Side-chain changes in a minibinder against a bacterial DNA helicase

The target is a bacterial DNA 5'-3' helicase.

Target sequence: MKDIDPSLYKLPPQNIEAEQSILGSILLENGTINAVQEILNRDDFYSEAHRKIFSAIERMADKNEPVDLITLSSALKDQNLLDSIGGAAYLASLVDNVPTAANAANYAKIVKGKSVLRGLIHRMISQ

Starting minibinder sequence: PNRIEILQIAVEFMKRIVDFDQTGTDKARRSFKDYFESLSDAEVAKLYAALQVAVDVVAQEDGVDFEKDFPADFLTYLQEELAAAQ

Folding the sequences together gives this model.
Amino acid sequence: MKDIDPSLYKLPPQNIEAEQSILGSILLENGTINAVQEILNRDDFYSEAHRKIFSAIERMADKNEPVDLITLSSALKDQNLLDSIGGAAYLASLVDNVPTAANAANYAKIVKGKSVLRGLIHRMISQ
Amino acid sequence: PNRIEILQIAVEFMKRIVDFDQTGTDKARRSFKDYFESLSDAEVAKLYAALQVAVDVVAQEDGVDFEKDFPADFLTYLQEELAAAQ
Repeated sequence: MKDIDPSLYKLPPQNIEAEQSILGSILLENGTINAVQEILNRDDFYSEAHRKIFSAIERMADKNEPVDLITLSSALKDQNLLDSIGGAAYLASLVDNVPTAANAANYAKIVKGKSVLRGLIHRMISQ
Repeated sequence: PNRIEILQIAVEFMKRIVDFDQTGTDKARRSFKDYFESLSDAEVAKLYAALQVAVDVVAQEDGVDFEKDFPADFLTYLQEELAAAQ
């Protein structure tokens, strides 16, 4: 019998689906990163995998390099990070689950709000 | 879970968050910690579920200042939702 992990009842504020939608939106339309960067930074992502993916995208954008499934996979692989984020299949799923990039700024606001609240809770509990 | 009960829990939680965010005092931090530790696991799950949904609404409002006003704006939203539900 598979017991439910007690830690699942204590998950801090987060929205993994919103994080996935942000990353998929940038892959779908690279200019989206500019609006996202006005709202959040890499540390606002709850998922470590998403932080790694976003950092790679930021580095490529700083070099004016196009970001797609092939180039991003290659960049993550060169840093020995591709397997840890779920491989190229995970990156493909990020794009497949996003019908349009138009809502990326709204998703970024959601992730930022969760991050601010999570940081406040962490400071209050850890003391 | 009753929507009114969930909103009441979230409002009480956020009052203490806002108090600490505004004052930074050890008294505010202890009040929050005592309150949070008094919640059952089921109450914490209800709280996080309510915060999960309500944050999505408030965070998308125009002109949100996440550094200064977001916790207080969020509390205001929850109080208005609670009043409307009663």

All structures and all gains or losses in binding described here are computed predictions, and none has been checked by experiment.

Round 1 makes Q60Y in helix 3 of the binder, and the result is a poorer predicted binder than the start. Q60 lies against the target's N106 and I110, whereas the tyrosine variant cannot be placed on the target with confidence. A rigid ring may fit this spot less easily than a slender, flexible amide. Q60 stays.

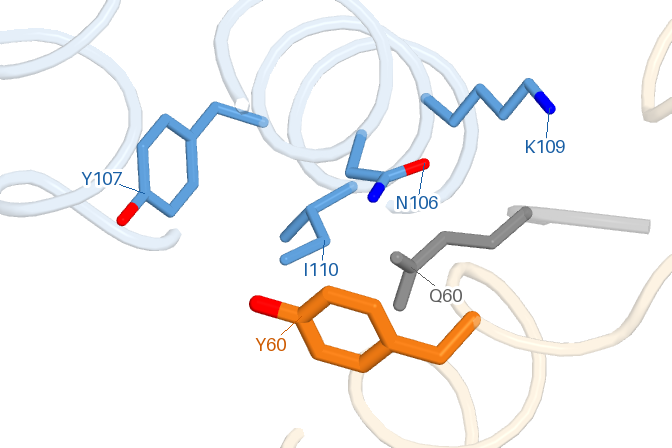
Q60Y near target N106 and I110, with the old side chain in gray, the new one in orange and target residues in blue. Only one of the repeated predictions is pictured each time, with dashes for its possible hydrogen bonds; the text follows the consensus of the predictions, so the two can differ.

Round 2 combines I17L in helix 1 with V44Q in helix 3, giving a better predicted binder. L17 keeps isoleucine's contacts with target L120 and M124 and also reaches I121. V44 only grazes target Y9, while the longer, polar Q44 rests against target K10 and hydrogen-bonds to it. Nearby contacts shift too: binder D41 gains a salt bridge to K10, and binder Y48 loses its packing on target L11 and P12. Either mutation could account for the gain, and both are carried forward.

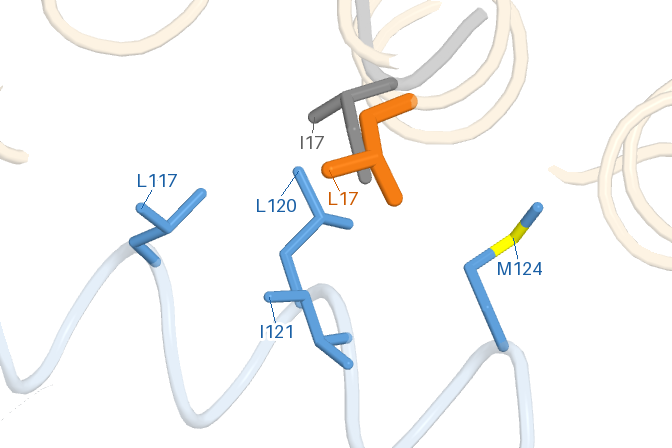
I17L among target L117, L120, I121 and M124.

In round 3, A28L in helix 2 and F66H in the loop after helix 3 produce a far poorer predicted binder than the best design so far. A28 scarcely meets target M124, but F66 covers target K109, K112 and G113. The variant has no reliable pose. The more polar histidine may cover the glycine and lysine stems less well, or leucine may crowd its surroundings. The effects cannot be separated, and both mutations are dropped.

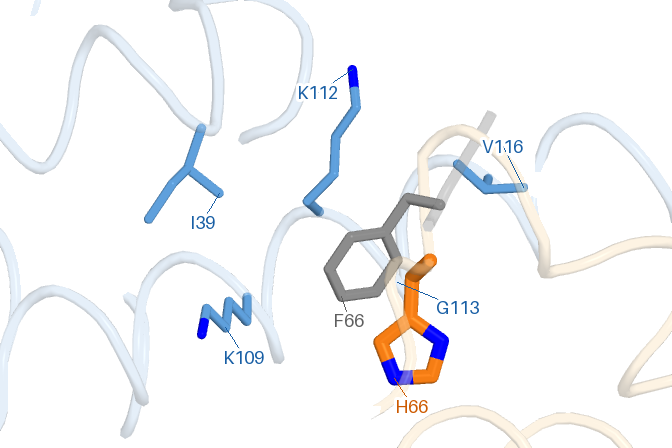
F66H beside target K109, K112, G113 and V116.

Round 4 tries K33G in helix 2 and yields a much poorer predicted binder. K33 only brushes target M124 and I125, so its contacts hardly explain why the variant's placement becomes uncertain. One possibility is that the flexible glycine backbone loosens this helix. K33 is retained.

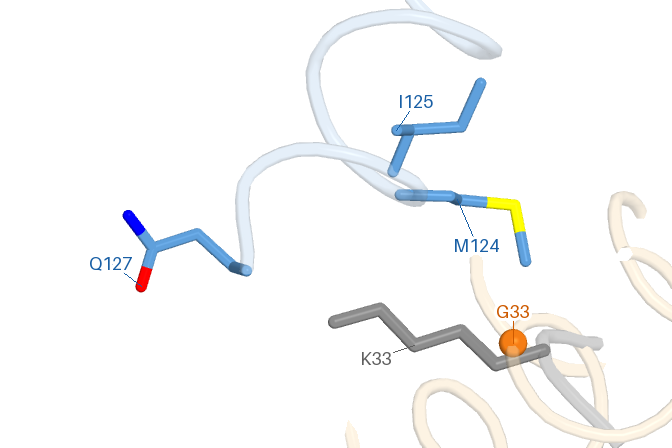
K33G near target M124, I125 and Q127.

Round 5 pairs R29P in helix 2 with V55L in helix 3, and this is a far poorer predicted binder. R29 lies on target Q127, and V55 on target G113, K114 and L117. No dependable arrangement emerges for the variant. Proline lacks the backbone NH that helical hydrogen bonding needs, and leucine takes more room than valine, so either could be responsible. Neither is kept.

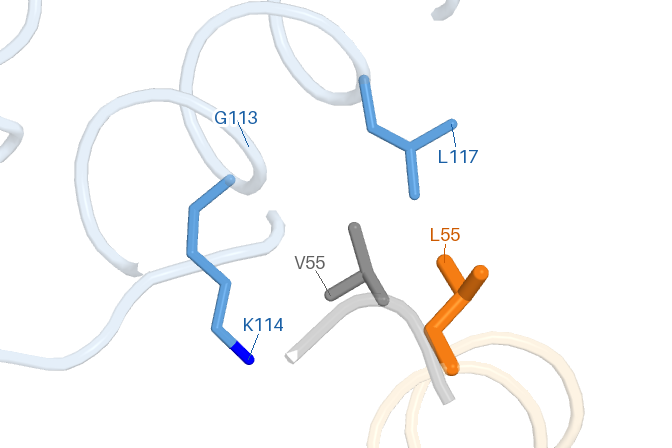
V55L, with the variant laid onto the earlier design's pose, beside target G113, K114 and L117.

With F13M in helix 1, round 6 gives a much poorer predicted binder. F13 sits against target I121, and with methionine there the complex cannot be modelled confidently. Both side chains are hydrophobic, which suggests that the ring's breadth and rigidity matter as well. F13 remains.

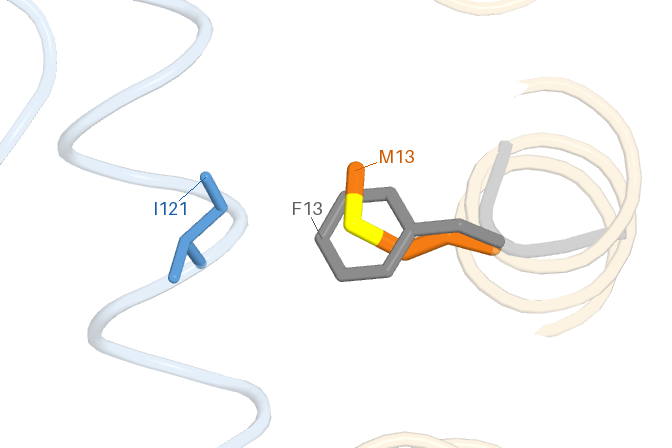
F13M next to target I121.

Round 7 introduces F32A in helix 2, and the variant is a far better predicted binder. Alanine touches target M124, as phenylalanine does. Binder F13 and K33 now also pack against M124, and binder R29 hydrogen-bonds to its backbone, while binder A45 loses a contact with target Y9. The large ring probably keeps its neighbors from closing around the methionine, so that a smaller residue improves the fit of the whole patch. A32 becomes part of the best design so far.

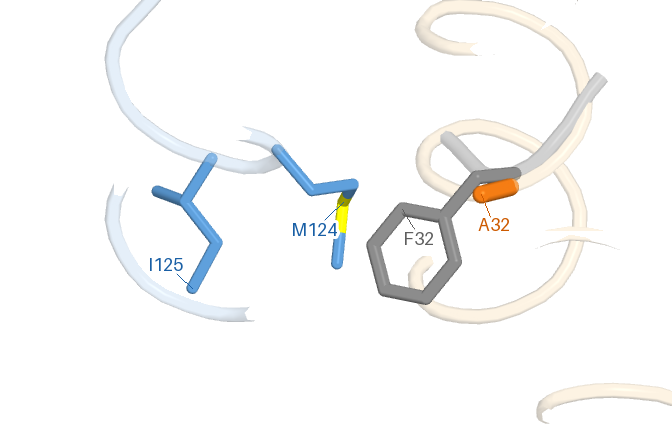
F32A beside target M124 and I125.

In round 8, D21F in helix 1 makes neither a better nor a poorer predicted binder. Both side chains touch target L120, and elsewhere binder Y48 loses contact with target L11. Although a ring would seem to suit leucine better than a carboxylate does, it finds no additional partner. D21 stays.

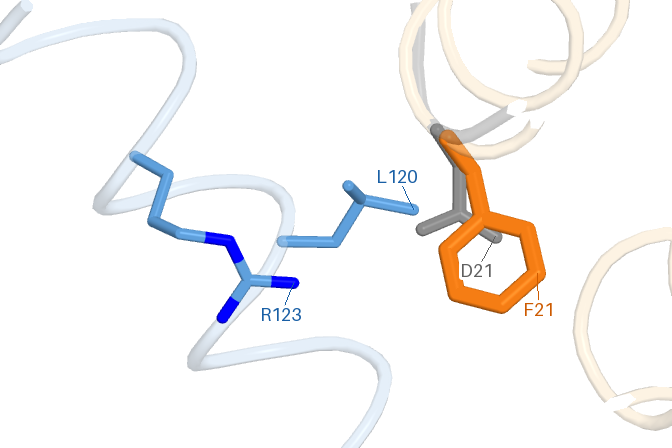
D21F near target L120 and R123.

Round 9 places A45G in helix 3 and leaves predicted binding about the same. Alanine skims target S7, L8 and K10, and glycine skims Y9 and K10, so the methyl group appears to add little. The contrast with K33G suggests that the cost of a helical glycine depends on its location. A45 is kept.

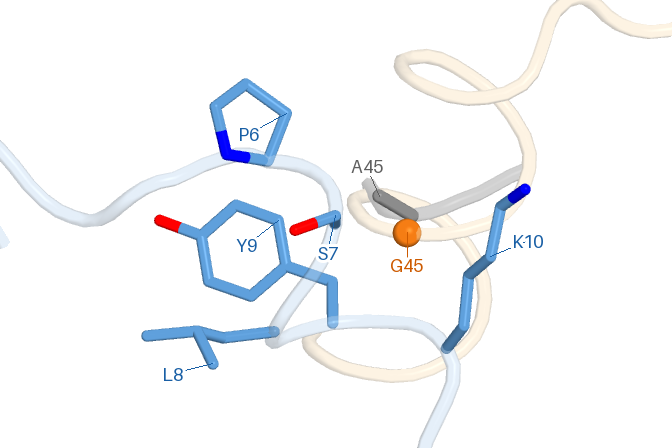
A45G alongside the target stretch from P6 to K10.

Round 10 tests K33Y in helix 2, giving a comparable predicted binder. In the best design so far, K33 packs against target M124 and hydrogen-bonds to the backbone of I125. Tyrosine lies against both without that bond. The positive charge thus seems dispensable when a substantial side chain takes its place, something glycine cannot supply. The design keeps K33.

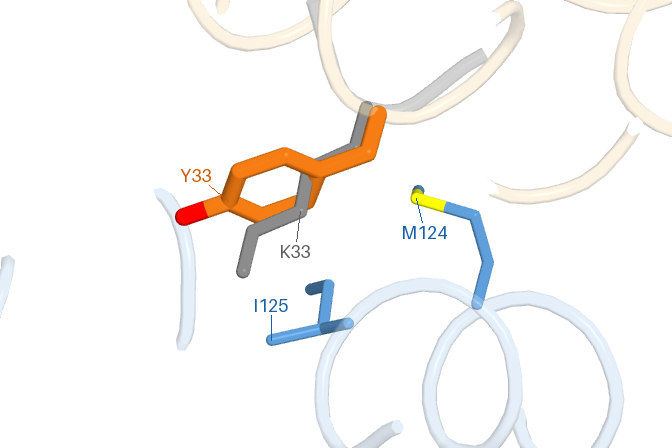
K33Y beside target M124 and I125.

F13D in helix 1, the mutation of round 11, makes a far poorer predicted binder. F13 now spans target I121 and M124, and the aspartate variant has no trustworthy pose. A short, charged group is probably costly to bury against these nonpolar residues. Together with F13M, this points to a need for both nonpolar character and a suitable shape, and F13 stays.

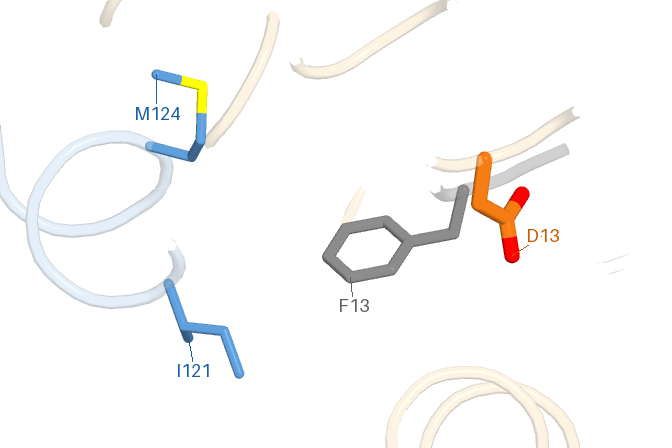
F13D facing target I121 and M124.

Round 12 makes F74L in helix 4, and a better predicted binder results. Both residues rest on target L117, so the contacts do not explain the gain. The smaller leucine may simply settle more comfortably between binder and target. L74 is carried forward.

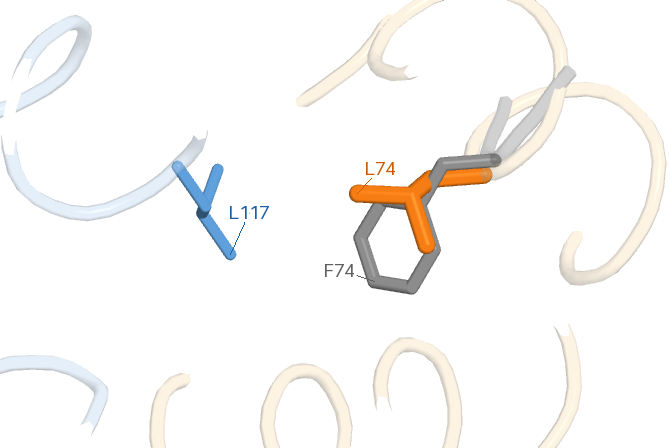
F74L next to target L117.

In round 13, L17Y in helix 1 gives a much poorer predicted binder. Tyrosine keeps leucine's contacts with target L120 and M124 and adds a hydrogen bond to R123, and binder Y48 and A59 gain contacts too. However, binder M14 leaves target L117, binder F20 leaves target L120, and binder R29 loses its bond to the backbone of target Q127. The ring may wedge its neighbors away, at a cost that the new hydrogen bond does not repay. L17 is retained.

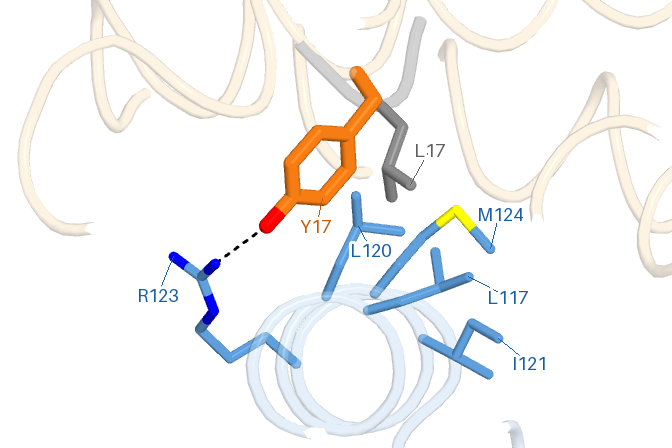
L17Y among target L117, L120, R123 and M124.

Round 14 tries V55I in helix 3, and the variant is about as good a predicted binder as the best design so far. Valine lies on target G113 and K114, and isoleucine also reaches P13 and L117. Binder F70 gains contact with L117 as binder L51 loses it, and the bond from binder R29 to target Q127 disappears. These gains and losses may cancel. V55 stays.

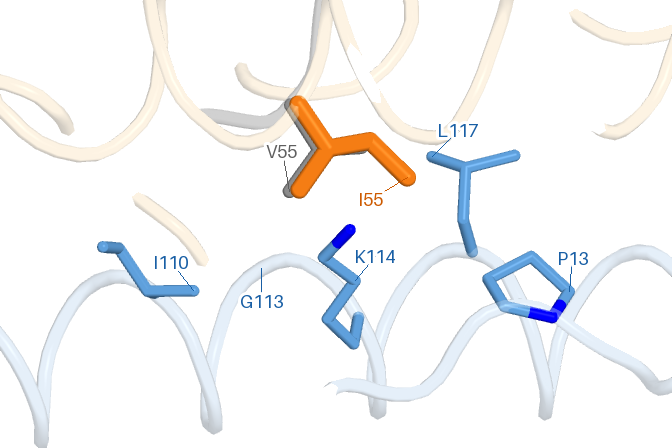
V55I near target P13, G113, K114 and L117.

Round 15 joins D26T in helix 2 to V55Y in helix 3, producing a far poorer predicted binder. D26 only grazes target Q127, and threonine has no lasting contact. Y55 keeps valine's partners, adds target I110 and hydrogen-bonds to the backbones of I110 and K114. Meanwhile binder L51 and Q60 lose their packing on target L117 and I110, and the backbone of binder Q52 loses its bond to target K114. Crowding by tyrosine is plausible, but an effect of D26T cannot be excluded. Both are discarded.

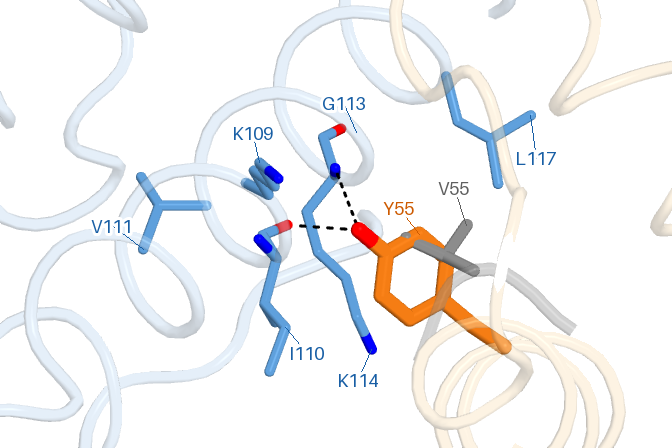
V55Y against target I110, G113, K114 and L117.

With P71A in helix 4, round 16 shows no clear change in predicted binding. Proline touches target V116 and L120, whereas alanine hardly reaches L120, and binder M14 slips off target L117. The design apparently tolerates this loss of packing but gains nothing from it, so P71 remains.

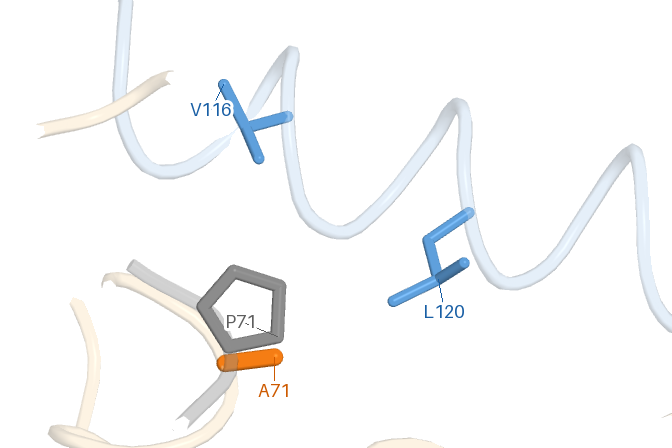
P71A beside target V116 and L120.

Round 17 introduces D41L in helix 3 and gives a similar predicted binder. Aspartate's salt bridge to target K10 vanishes, leucine finds no steady partner, and binder K33 loses its packing on target I125. The bridge may be worth little because water competes for such charges and binder Q44 also engages K10. D41 is kept.

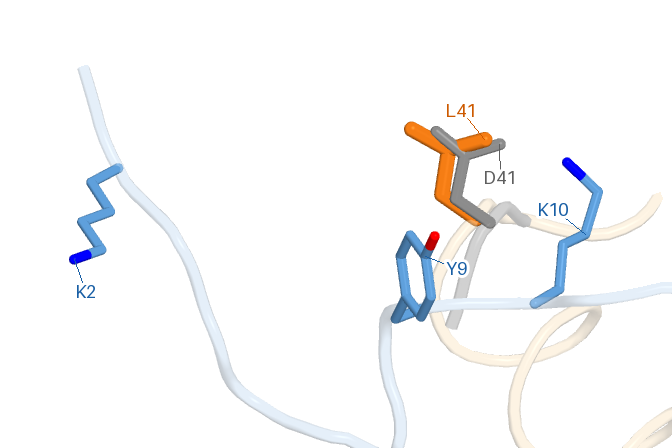
D41L near target K2, Y9 and K10.

In round 18, A42V in helix 3 leaves the design an essentially unchanged predicted binder. Neither side chain makes sustained contact with the target, so the extra nonpolar bulk presumably has nothing to cover. A42 stays.

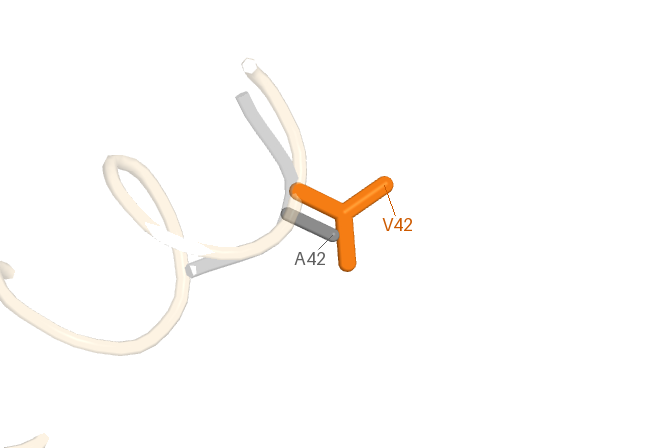
A42V, with no target residue close enough to be drawn.

The best design overall carries I17L, F32A, V44Q and F74L, and is a far better predicted binder than the start.

Its sequence is: PNRIEILQIAVEFMKRLVDFDQTGTDKARRSAKDYFESLSDAEQAKLYAALQVAVDVVAQEDGVDFEKDFPADLLTYLQEELAAAQ

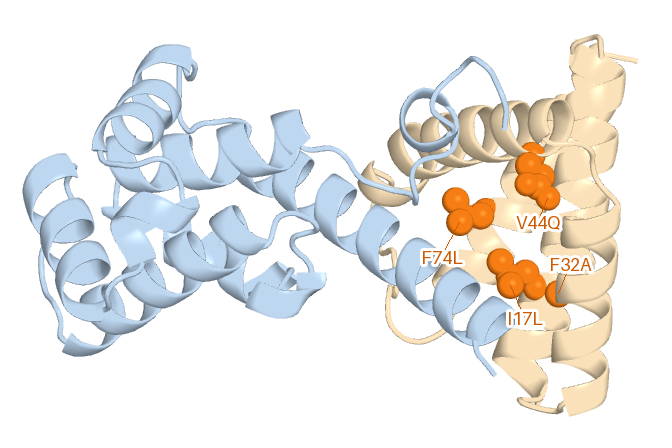
The whole final complex, with the target in pale blue, the binder in pale orange and side chains that differ from the start as orange spheres.

The predictions favor a binder that fits closely around the target's nonpolar helical surface of L117, L120, I121 and M124. On the binder, this means phenylalanine at 13, medium-sized leucines at 17 and 74, and a small alanine at 32, which appears to let F13, R29 and K33 gather around target M124. Position 33 accepts lysine or tyrosine. Further along, binder position 55 accepts valine or isoleucine over target G113 and K114, with the binder's F66 and F70 rings also covering G113.

Polar contacts complete the modelled interface. Binder Q52 and D56 engage target K114, Q52 also bonds to the backbone of target Q14, and binder Q44 meets target K10, though none of these is tested alone. The mutations tried at binder positions 21, 41, 42, 45 and 71 matter little. The predictions argue against methionine or aspartate at 13, tyrosine at 17 or 60, a bulky ring at 32 and glycine at 33. Proline at 29, leucine or tyrosine at 55 and histidine at 66 are suspect only from paired mutations. Across the series, side chains that leave their neighbors in place seem to be favored over larger ones that add a hydrogen bond but disturb the surrounding packing.